User: The target is demethylmenaquinone methyltransferase/2-methoxy-6-polyprenyl-1,4-benzoquinol methylase from Actinomycetes.

Target sequence: MAPDKFLGQTKYTMSARVYDAISAEWPVYRAGRIAAVEMLRIQPGMKVLDIGCGTGLNLPLVTRKIGPHGVYVGLDRSPEMLEQAQRKASRQELSNVSLLEADAMEVTSDELTHAIDGAAFDAVIATYALSLMREPRAGFEVAVAASRSGARIAVADMQLPNGLARVFAPLARLACYLGGADITARPWTLVEERCVDVEAASLRGGHIQVRAGRVD

Starting minibinder: MTLKELEKKLEELEDELDKNVNKIADNDPEYIKYMKQIDELLKIIRDGDKEIKERLVELYEKIFDIDDEKLAPKVKEFQEVIDEIKKKLQ

Predicted complex (target, then binder):
Amino acid sequence: MAPDKFLGQTKYTMSARVYDAISAEWPVYRAGRIAAVEMLRIQPGMKVLDIGCGTGLNLPLVTRKIGPHGVYVGLDRSPEMLEQAQRKASRQELSNVSLLEADAMEVTSDELTHAIDGAAFDAVIATYALSLMREPRAGFEVAVAASRSGARIAVADMQLPNGLARVFAPLARLACYLGGADITARPWTLVEERCVDVEAASLRGGHIQVRAGRVD
Amino acid sequence: MTLKELEKKLEELEDELDKNVNKIADNDPEYIKYMKQIDELLKIIRDGDKEIKERLVELYEKIFDIDDEKLAPKVKEFQEVIDEIKKKLQ
């Protein structure tokens, strides 16, 4: 049966995709998120771009560091994901959050910087997002174009586990298959190619790869 | 419970998890110690510092073990709500 529409409200039902995204966070993927945020060396007042922000899982991590004078801009192509991110920002009383519905492979750097009055971003984070793109390089390069010289960029994404942790490879493949991620994409290598002073972490038996560096 | 009630409960659990992560980060003495060590290593790490990179990974995993242990009951409750919601969406 179709759910009744309440006056002034949309449906409250989330899709299975939204629930899958947030359910995977706590047992495995939060680790890469925390590491990426720490490697950005965020300072109060910074303007931070979150590429593929989804339901806003980076929101509380970033906003506690940038403080009330910083700006968080979250980019996602999914209006459903952004609705959840906006609800989270509202529930947690986060007022310095701007959410943009756009495709990272098509958006211009001017469209990104419009949310910060034409300034440049101090930091960029992409967690488990670039592997979902057909052209991760395009999403990466638009973020570089929107960033100041010396901005830090952090990418966290997944690959098949190494060594003894290879026993979890079938689970990792299944998680990527269900989530639509390309487990062979290796988008963190864009940081290695494009940035200097690159820092790295290989977490969860190699399944999670984190790279951060400065745009030269 | 209705789908609306489950979704509201899920939002409350997510907000509690976010607050608890911050509480652990601010108050757990081992967490604070490991994060301080991470911060110091990040200041001095250079390309090719394999030993420092391995130590950073060890410290991050210790942080995550603390979170996993302390948050486990709430994470289980969170996951059970998600599972119930998924059943209703079938």

All structures and binding outcomes here are computed predictions, not laboratory measurements.

In the binder's third helix, Gln79 rests against target Ser23. Does the Q79F design hold on to the target more tightly?

Model: Seemingly not; its predicted grip loosens greatly. No reliable bound arrangement emerges, so the new contacts are unknown. A large, nonpolar ring may be a poor neighbor for the small, polar serine.

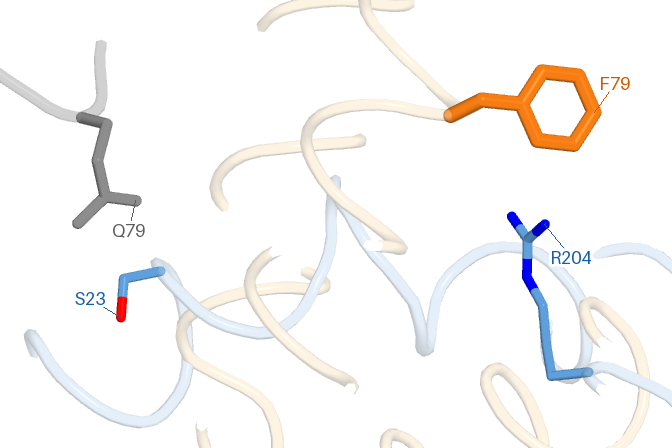
Q79F overlaid on the parent pose near target Ser23 and Arg204, with the old side chain gray, the new one orange and target residues blue. Each close-up shows one of several predicted models, with close polar atoms joined by dashes; the text follows the consensus of the predictions, so the two can differ.

User: Asp18, in the binder's first helix, touches target Pro60, forms a salt bridge with Lys88 and hydrogen-bonds to Gln92. Does D18E bind less or more avidly than the parent sequence?

Model: Far less avidly, by prediction, and its placement is uncertain. Glutamate keeps the charge but adds a methylene, which suggests that the acid must sit just where aspartate holds it.

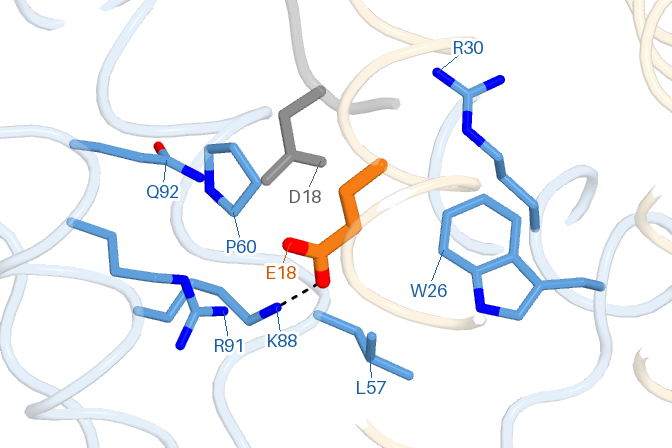
D18E with target residues including Pro60, Lys88 and Gln92.

User: Leu17, also in the binder's first helix, lies against target Trp26. Does L17W make this a better binder?

Model: No, a much worse one in the prediction, with no dependable docking. The space beside the target's tryptophan may fit leucine but not a bulky aromatic ring.

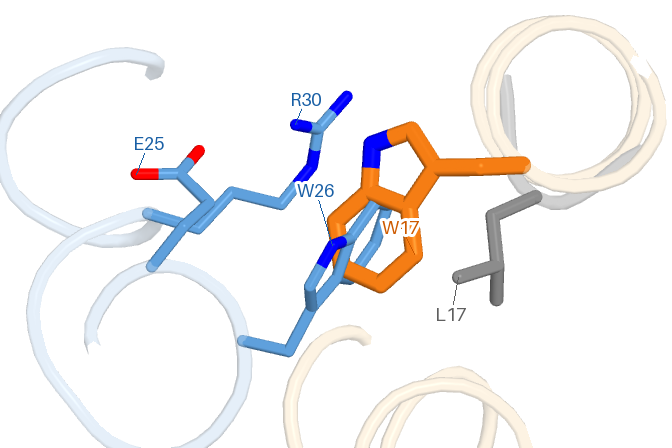
L17W overlaid on the parent pose, with target Glu25, Trp26 and Arg30.

User: One turn along, binder Val21 touches target Trp26 and Arg30. Is binding preserved, improved or reduced following V21D?

Model: Predicted binding is sharply reduced, and the complex is poorly defined. Although aspartate could in principle pair with the arginine, putting a charge against the tryptophan probably costs more than it returns.

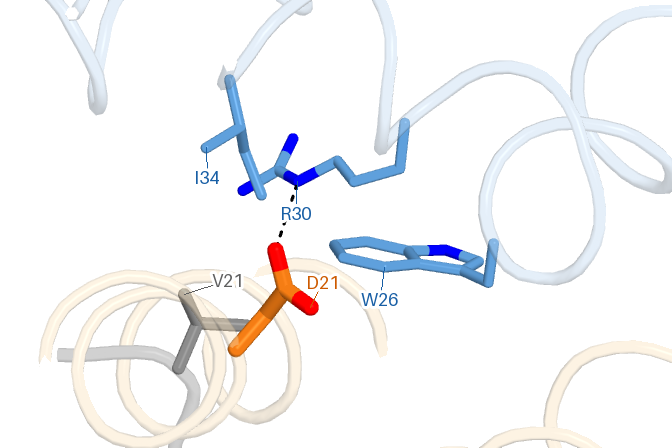
V21D with target Trp26, Arg30 and Ile34.

User: Glu11, in the binder's first helix, forms salt bridges with target Arg87 and Arg91 and leans on the latter. Real talk, is E11K bad news for binding?

Model: Yes, predicted binding suffers badly. The new contacts cannot be trusted, but reversing the charge likely turns attraction to both arginines into repulsion.

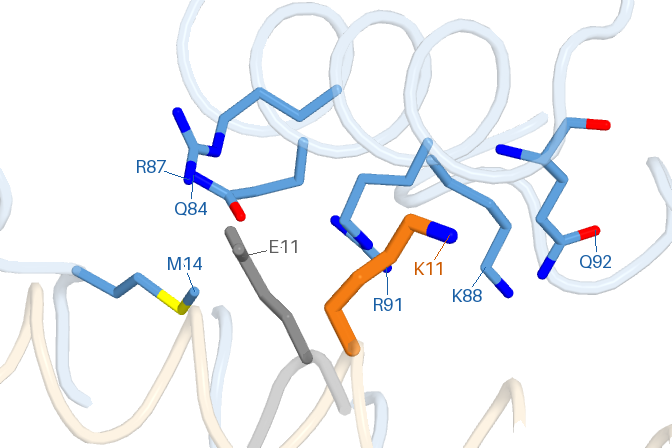
E11K overlaid on the parent pose, with target Arg87, Lys88 and Arg91.

User: In the same helix, binder Asp15 sits against target Arg91, pairs with its charge and hydrogen-bonds to Gln92. Does the D15E design hold on more tightly?

Model: Seemingly not; its modelled grip is far looser, and it finds no convincing position. With the charge unchanged, length is the likely problem: the longer side chain may carry the carboxylate past its partners.

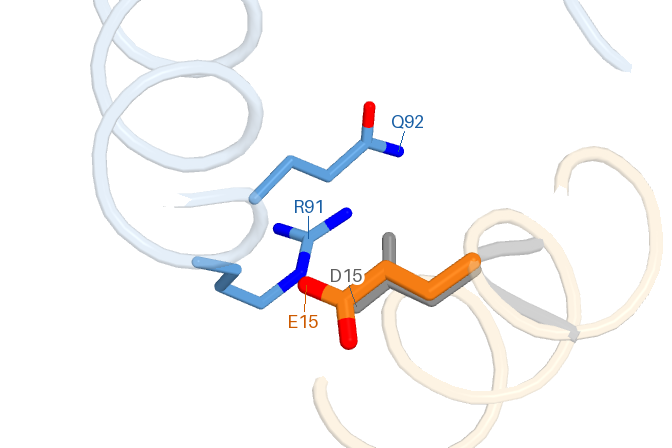
D15E overlaid on the parent pose, with target Arg91 and Gln92.

User: Leu89, near the end of the binder's third helix, contacts target Tyr19. Can you tell me whether L89F binds less or more avidly than the parent sequence?

Model: Much less avidly, according to the prediction, which leaves the binding geometry unsettled. Phenylalanine is still hydrophobic, so the site may depend on leucine's size and branched shape.

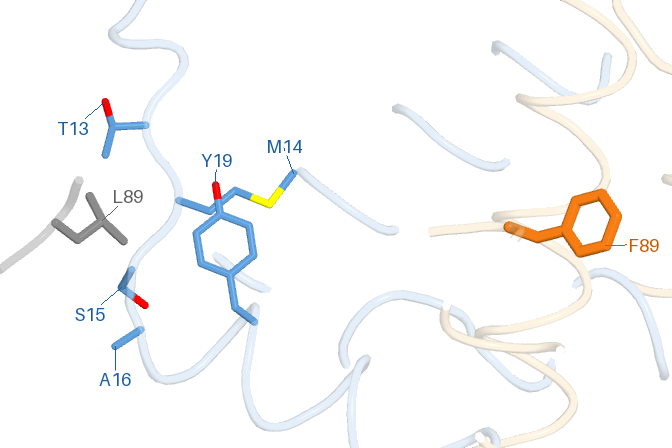
L89F overlaid on the parent pose, with target Ser15, Ala16 and Tyr19.

User: Back at binder Asp18, which meets target Pro60, Lys88 and Gln92, does D18K make a better binder?

Model: No, it is predicted to be far worse, with no trustworthy fit. Lysine cannot keep the salt bridge and probably repels target Lys88. Together with D18E, this suggests that both negative charge and short reach matter.

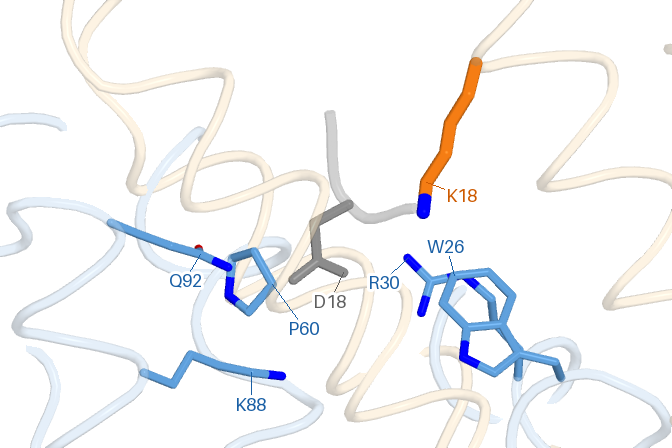
D18K overlaid on the parent pose, with target Pro60, Lys88 and Gln92.

User: Leu10, in the binder's first helix, nestles against target Tyr19 and Ile22. Is binding preserved, improved or reduced following L10W?

Model: Reduced, in the prediction. Where the tryptophan settles is unclear, but it may be too large for a hydrophobic patch that the binder's third helix also covers.

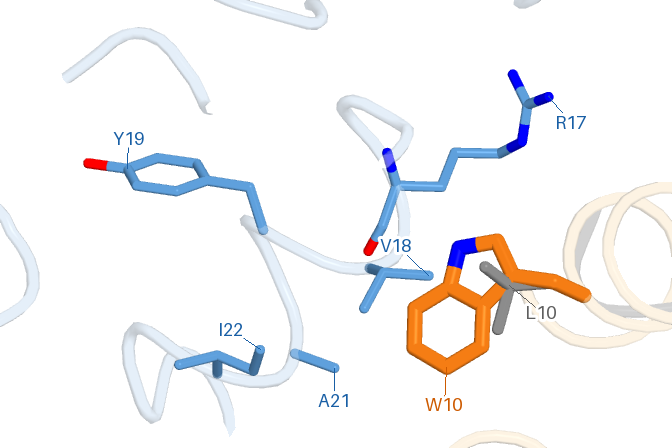
L10W with target residues including Val18, Tyr19 and Ile22.

User: Returning to binder Leu17 and its contact with target Trp26, is L17Y bad news for binding?

Model: Yes, computed binding suffers, though less than with tryptophan. Again there is no reliable complex to inspect. Both aromatic substitutions lose ground, so a smaller aliphatic side chain seems to suit this spot.

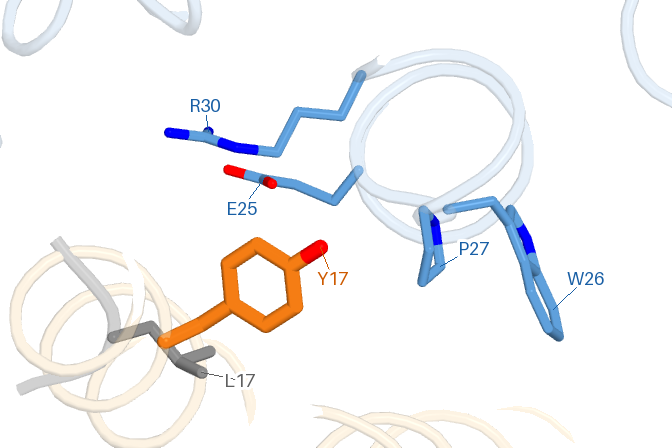
L17Y with target Glu25, Trp26, Pro27 and Arg30.

User: L89N puts a small amide in place of the binder leucine that touches target Tyr19. Does this design hold on more tightly?

Model: Seemingly not; its expected grip weakens greatly, and its position is in doubt. Polar asparagine probably cannot replace leucine's hydrophobic contact with the tyrosine ring.

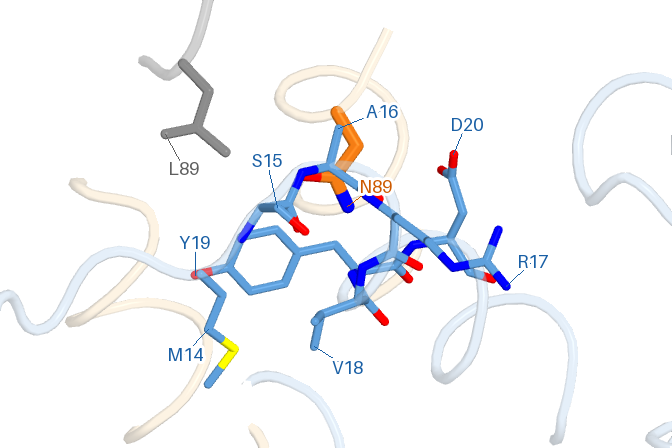
L89N overlaid on the parent pose, with target Ser15, Ala16 and Tyr19.

User: L89Y replaces that same leucine beside target Tyr19. Does it bind less or more avidly than the parent sequence?

Model: Far less avidly, as modelled, with no credible docking. Two aromatics and a small polar residue all fare poorly here, implying a need for both leucine's shape and its nonpolar character. The starting design remains the parent sequence.

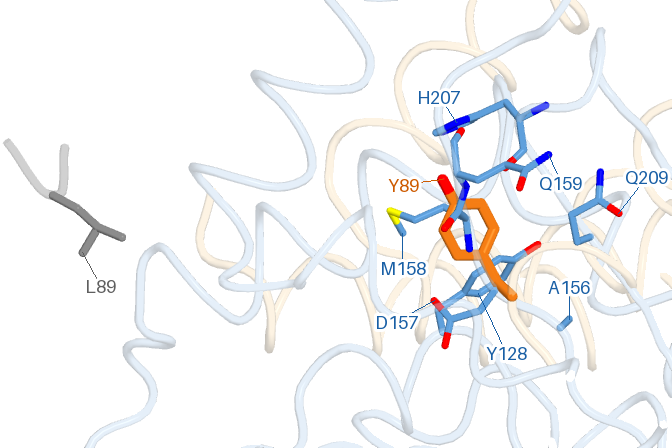
L89Y overlaid on the parent pose, with target residues including Tyr128, Met158 and His207.

User: Met35, in the binder's second helix, lies against target Glu38. Does M35Q make this a better binder?

Model: Yes, a far better one by prediction. Gln35 hydrogen-bonds to target Glu38, and binder Leu42 gains contact with that glutamate too. Glutamine has roughly methionine's reach, but its amide can donate a hydrogen bond, which likely suits an acidic neighbor better. M35Q joins the parent sequence.

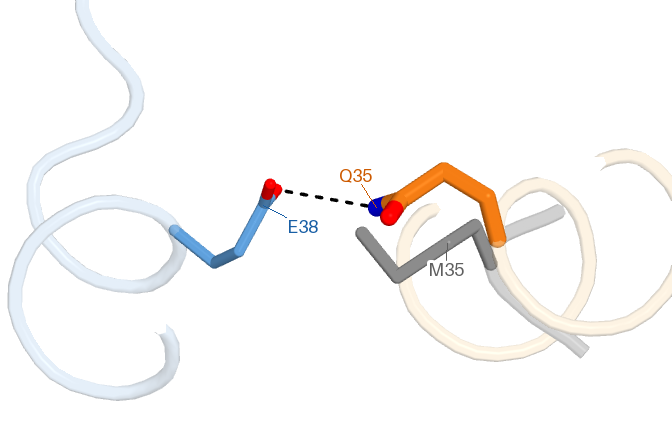
M35Q with target Glu38.

User: Ala25, late in the binder's first helix, only grazes target Arg64. Is binding preserved, improved or reduced when A25K is added?

Model: Greatly reduced in the prediction, with no well-defined bound state. Lysine may repel the arginine and disturb the salt bridge that binder Asp26 makes with it. The parent sequence keeps alanine.

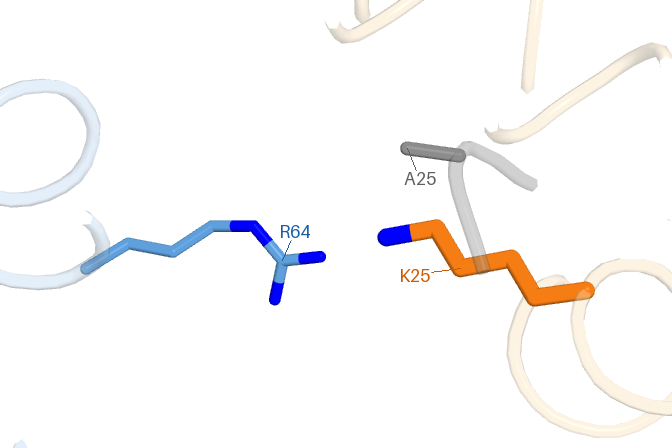
A25K overlaid on the parent pose, with target Arg64.

User: Leu42, in the binder's second helix, touches target Glu38 and Met39 and makes a backbone hydrogen bond to Arg41. Frankly, is L42H bad news for binding?

Model: No, good news: predicted binding rises a great deal. His42 rests against target Arg41. Elsewhere, binder Asp18, Glu61 and Ile63 gain packing against target Gln92, Leu203 and Ile34, respectively, while binder Val21, Asn22 and Ile45 lose theirs against target Arg30, Arg64 and Glu199.

A polar ring may suit this charged neighborhood better than leucine, though the scattered shifts make it hard to credit any one contact. L42H is carried forward with M35Q.

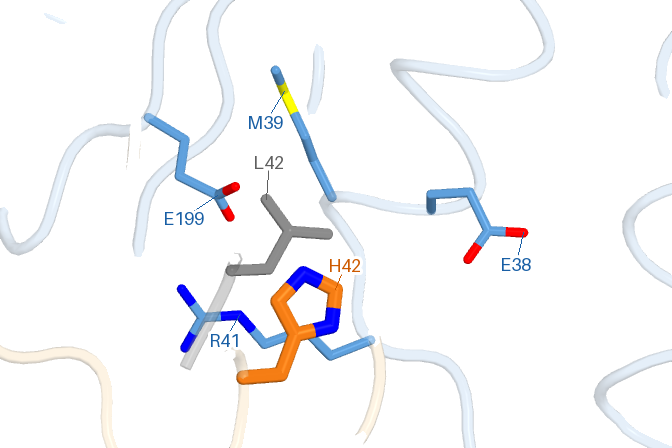
L42H with target Glu38, Met39, Arg41 and Glu199.

User: Phe64, in the binder's third helix, contacts target Ala31, Ile34 and Arg204. Does the F64I design hold on more tightly?

Model: Seemingly yes; its predicted grip tightens. Ile64 still meets target Ala31 and Ile34 but no longer reaches Arg204. Binder Glu14 loses its salt bridge to target Arg91, and binder Lys53 and Tyr60 lose packing against target Glu199 and Ala35, respectively.

These losses do not explain the gain, though the smaller, branched side chain may fit the hydrophobic patch more comfortably. F64I enters the parent sequence.

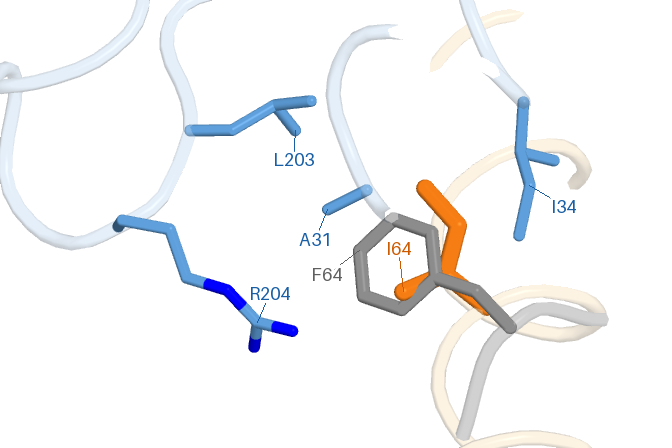
F64I with target Ala31, Ile34, Leu203 and Arg204.

User: Which design ranks highest overall?

Model: The one combining M35Q, L42H and F64I. Its predicted binding is far better than the starting design's, and its interface is modelled with confidence.

Its sequence is: MTLKELEKKLEELEDELDKNVNKIADNDPEYIKYQKQIDELHKIIRDGDKEIKERLVELYEKIIDIDDEKLAPKVKEFQEVIDEIKKKLQ

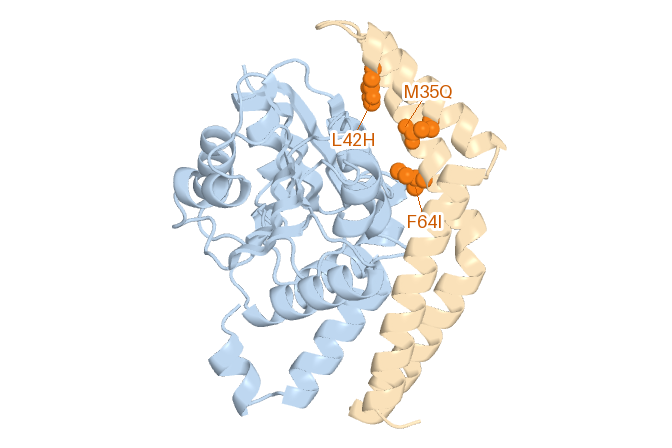
The whole final complex, with the target pale blue, the binder pale orange and the side chains from M35Q, L42H and F64I as orange spheres.

User: What does this target want from a binder?

Model: The predictions favor acids along the first helix, facing the target's basic residues. Binder Glu11, Glu14, Asp15 and Asp18 engage the cluster of target Arg87, Lys88 and Arg91, while binder Asp26 pairs with target Arg64. At binder positions 15 and 18, short aspartate is preferred to glutamate.

They also favor nonpolar cover for the target's aromatic rings. Binder Leu17 and Val21 meet target Trp26, and binder Leu10 and Leu89 meet target Tyr19. Binder Leu71, Val75, Phe78, Ile82 and Ile85 add to those patches, although no substitution tests them.

On the second helix, polar side chains are favored: a hydrogen-bond donor such as glutamine at binder position 35 for target Glu38, and histidine at 42 beside target Arg41. At binder position 64, isoleucine outranks phenylalanine against target Ala31 and Ile34.

The predictions argue against lysine at binder positions 11, 18 and 25, longer acids at 15 and 18, aromatic bulk at 10, 17, 79 and 89, and swapping a hydrophobic contact for aspartate at 21 or asparagine at 89.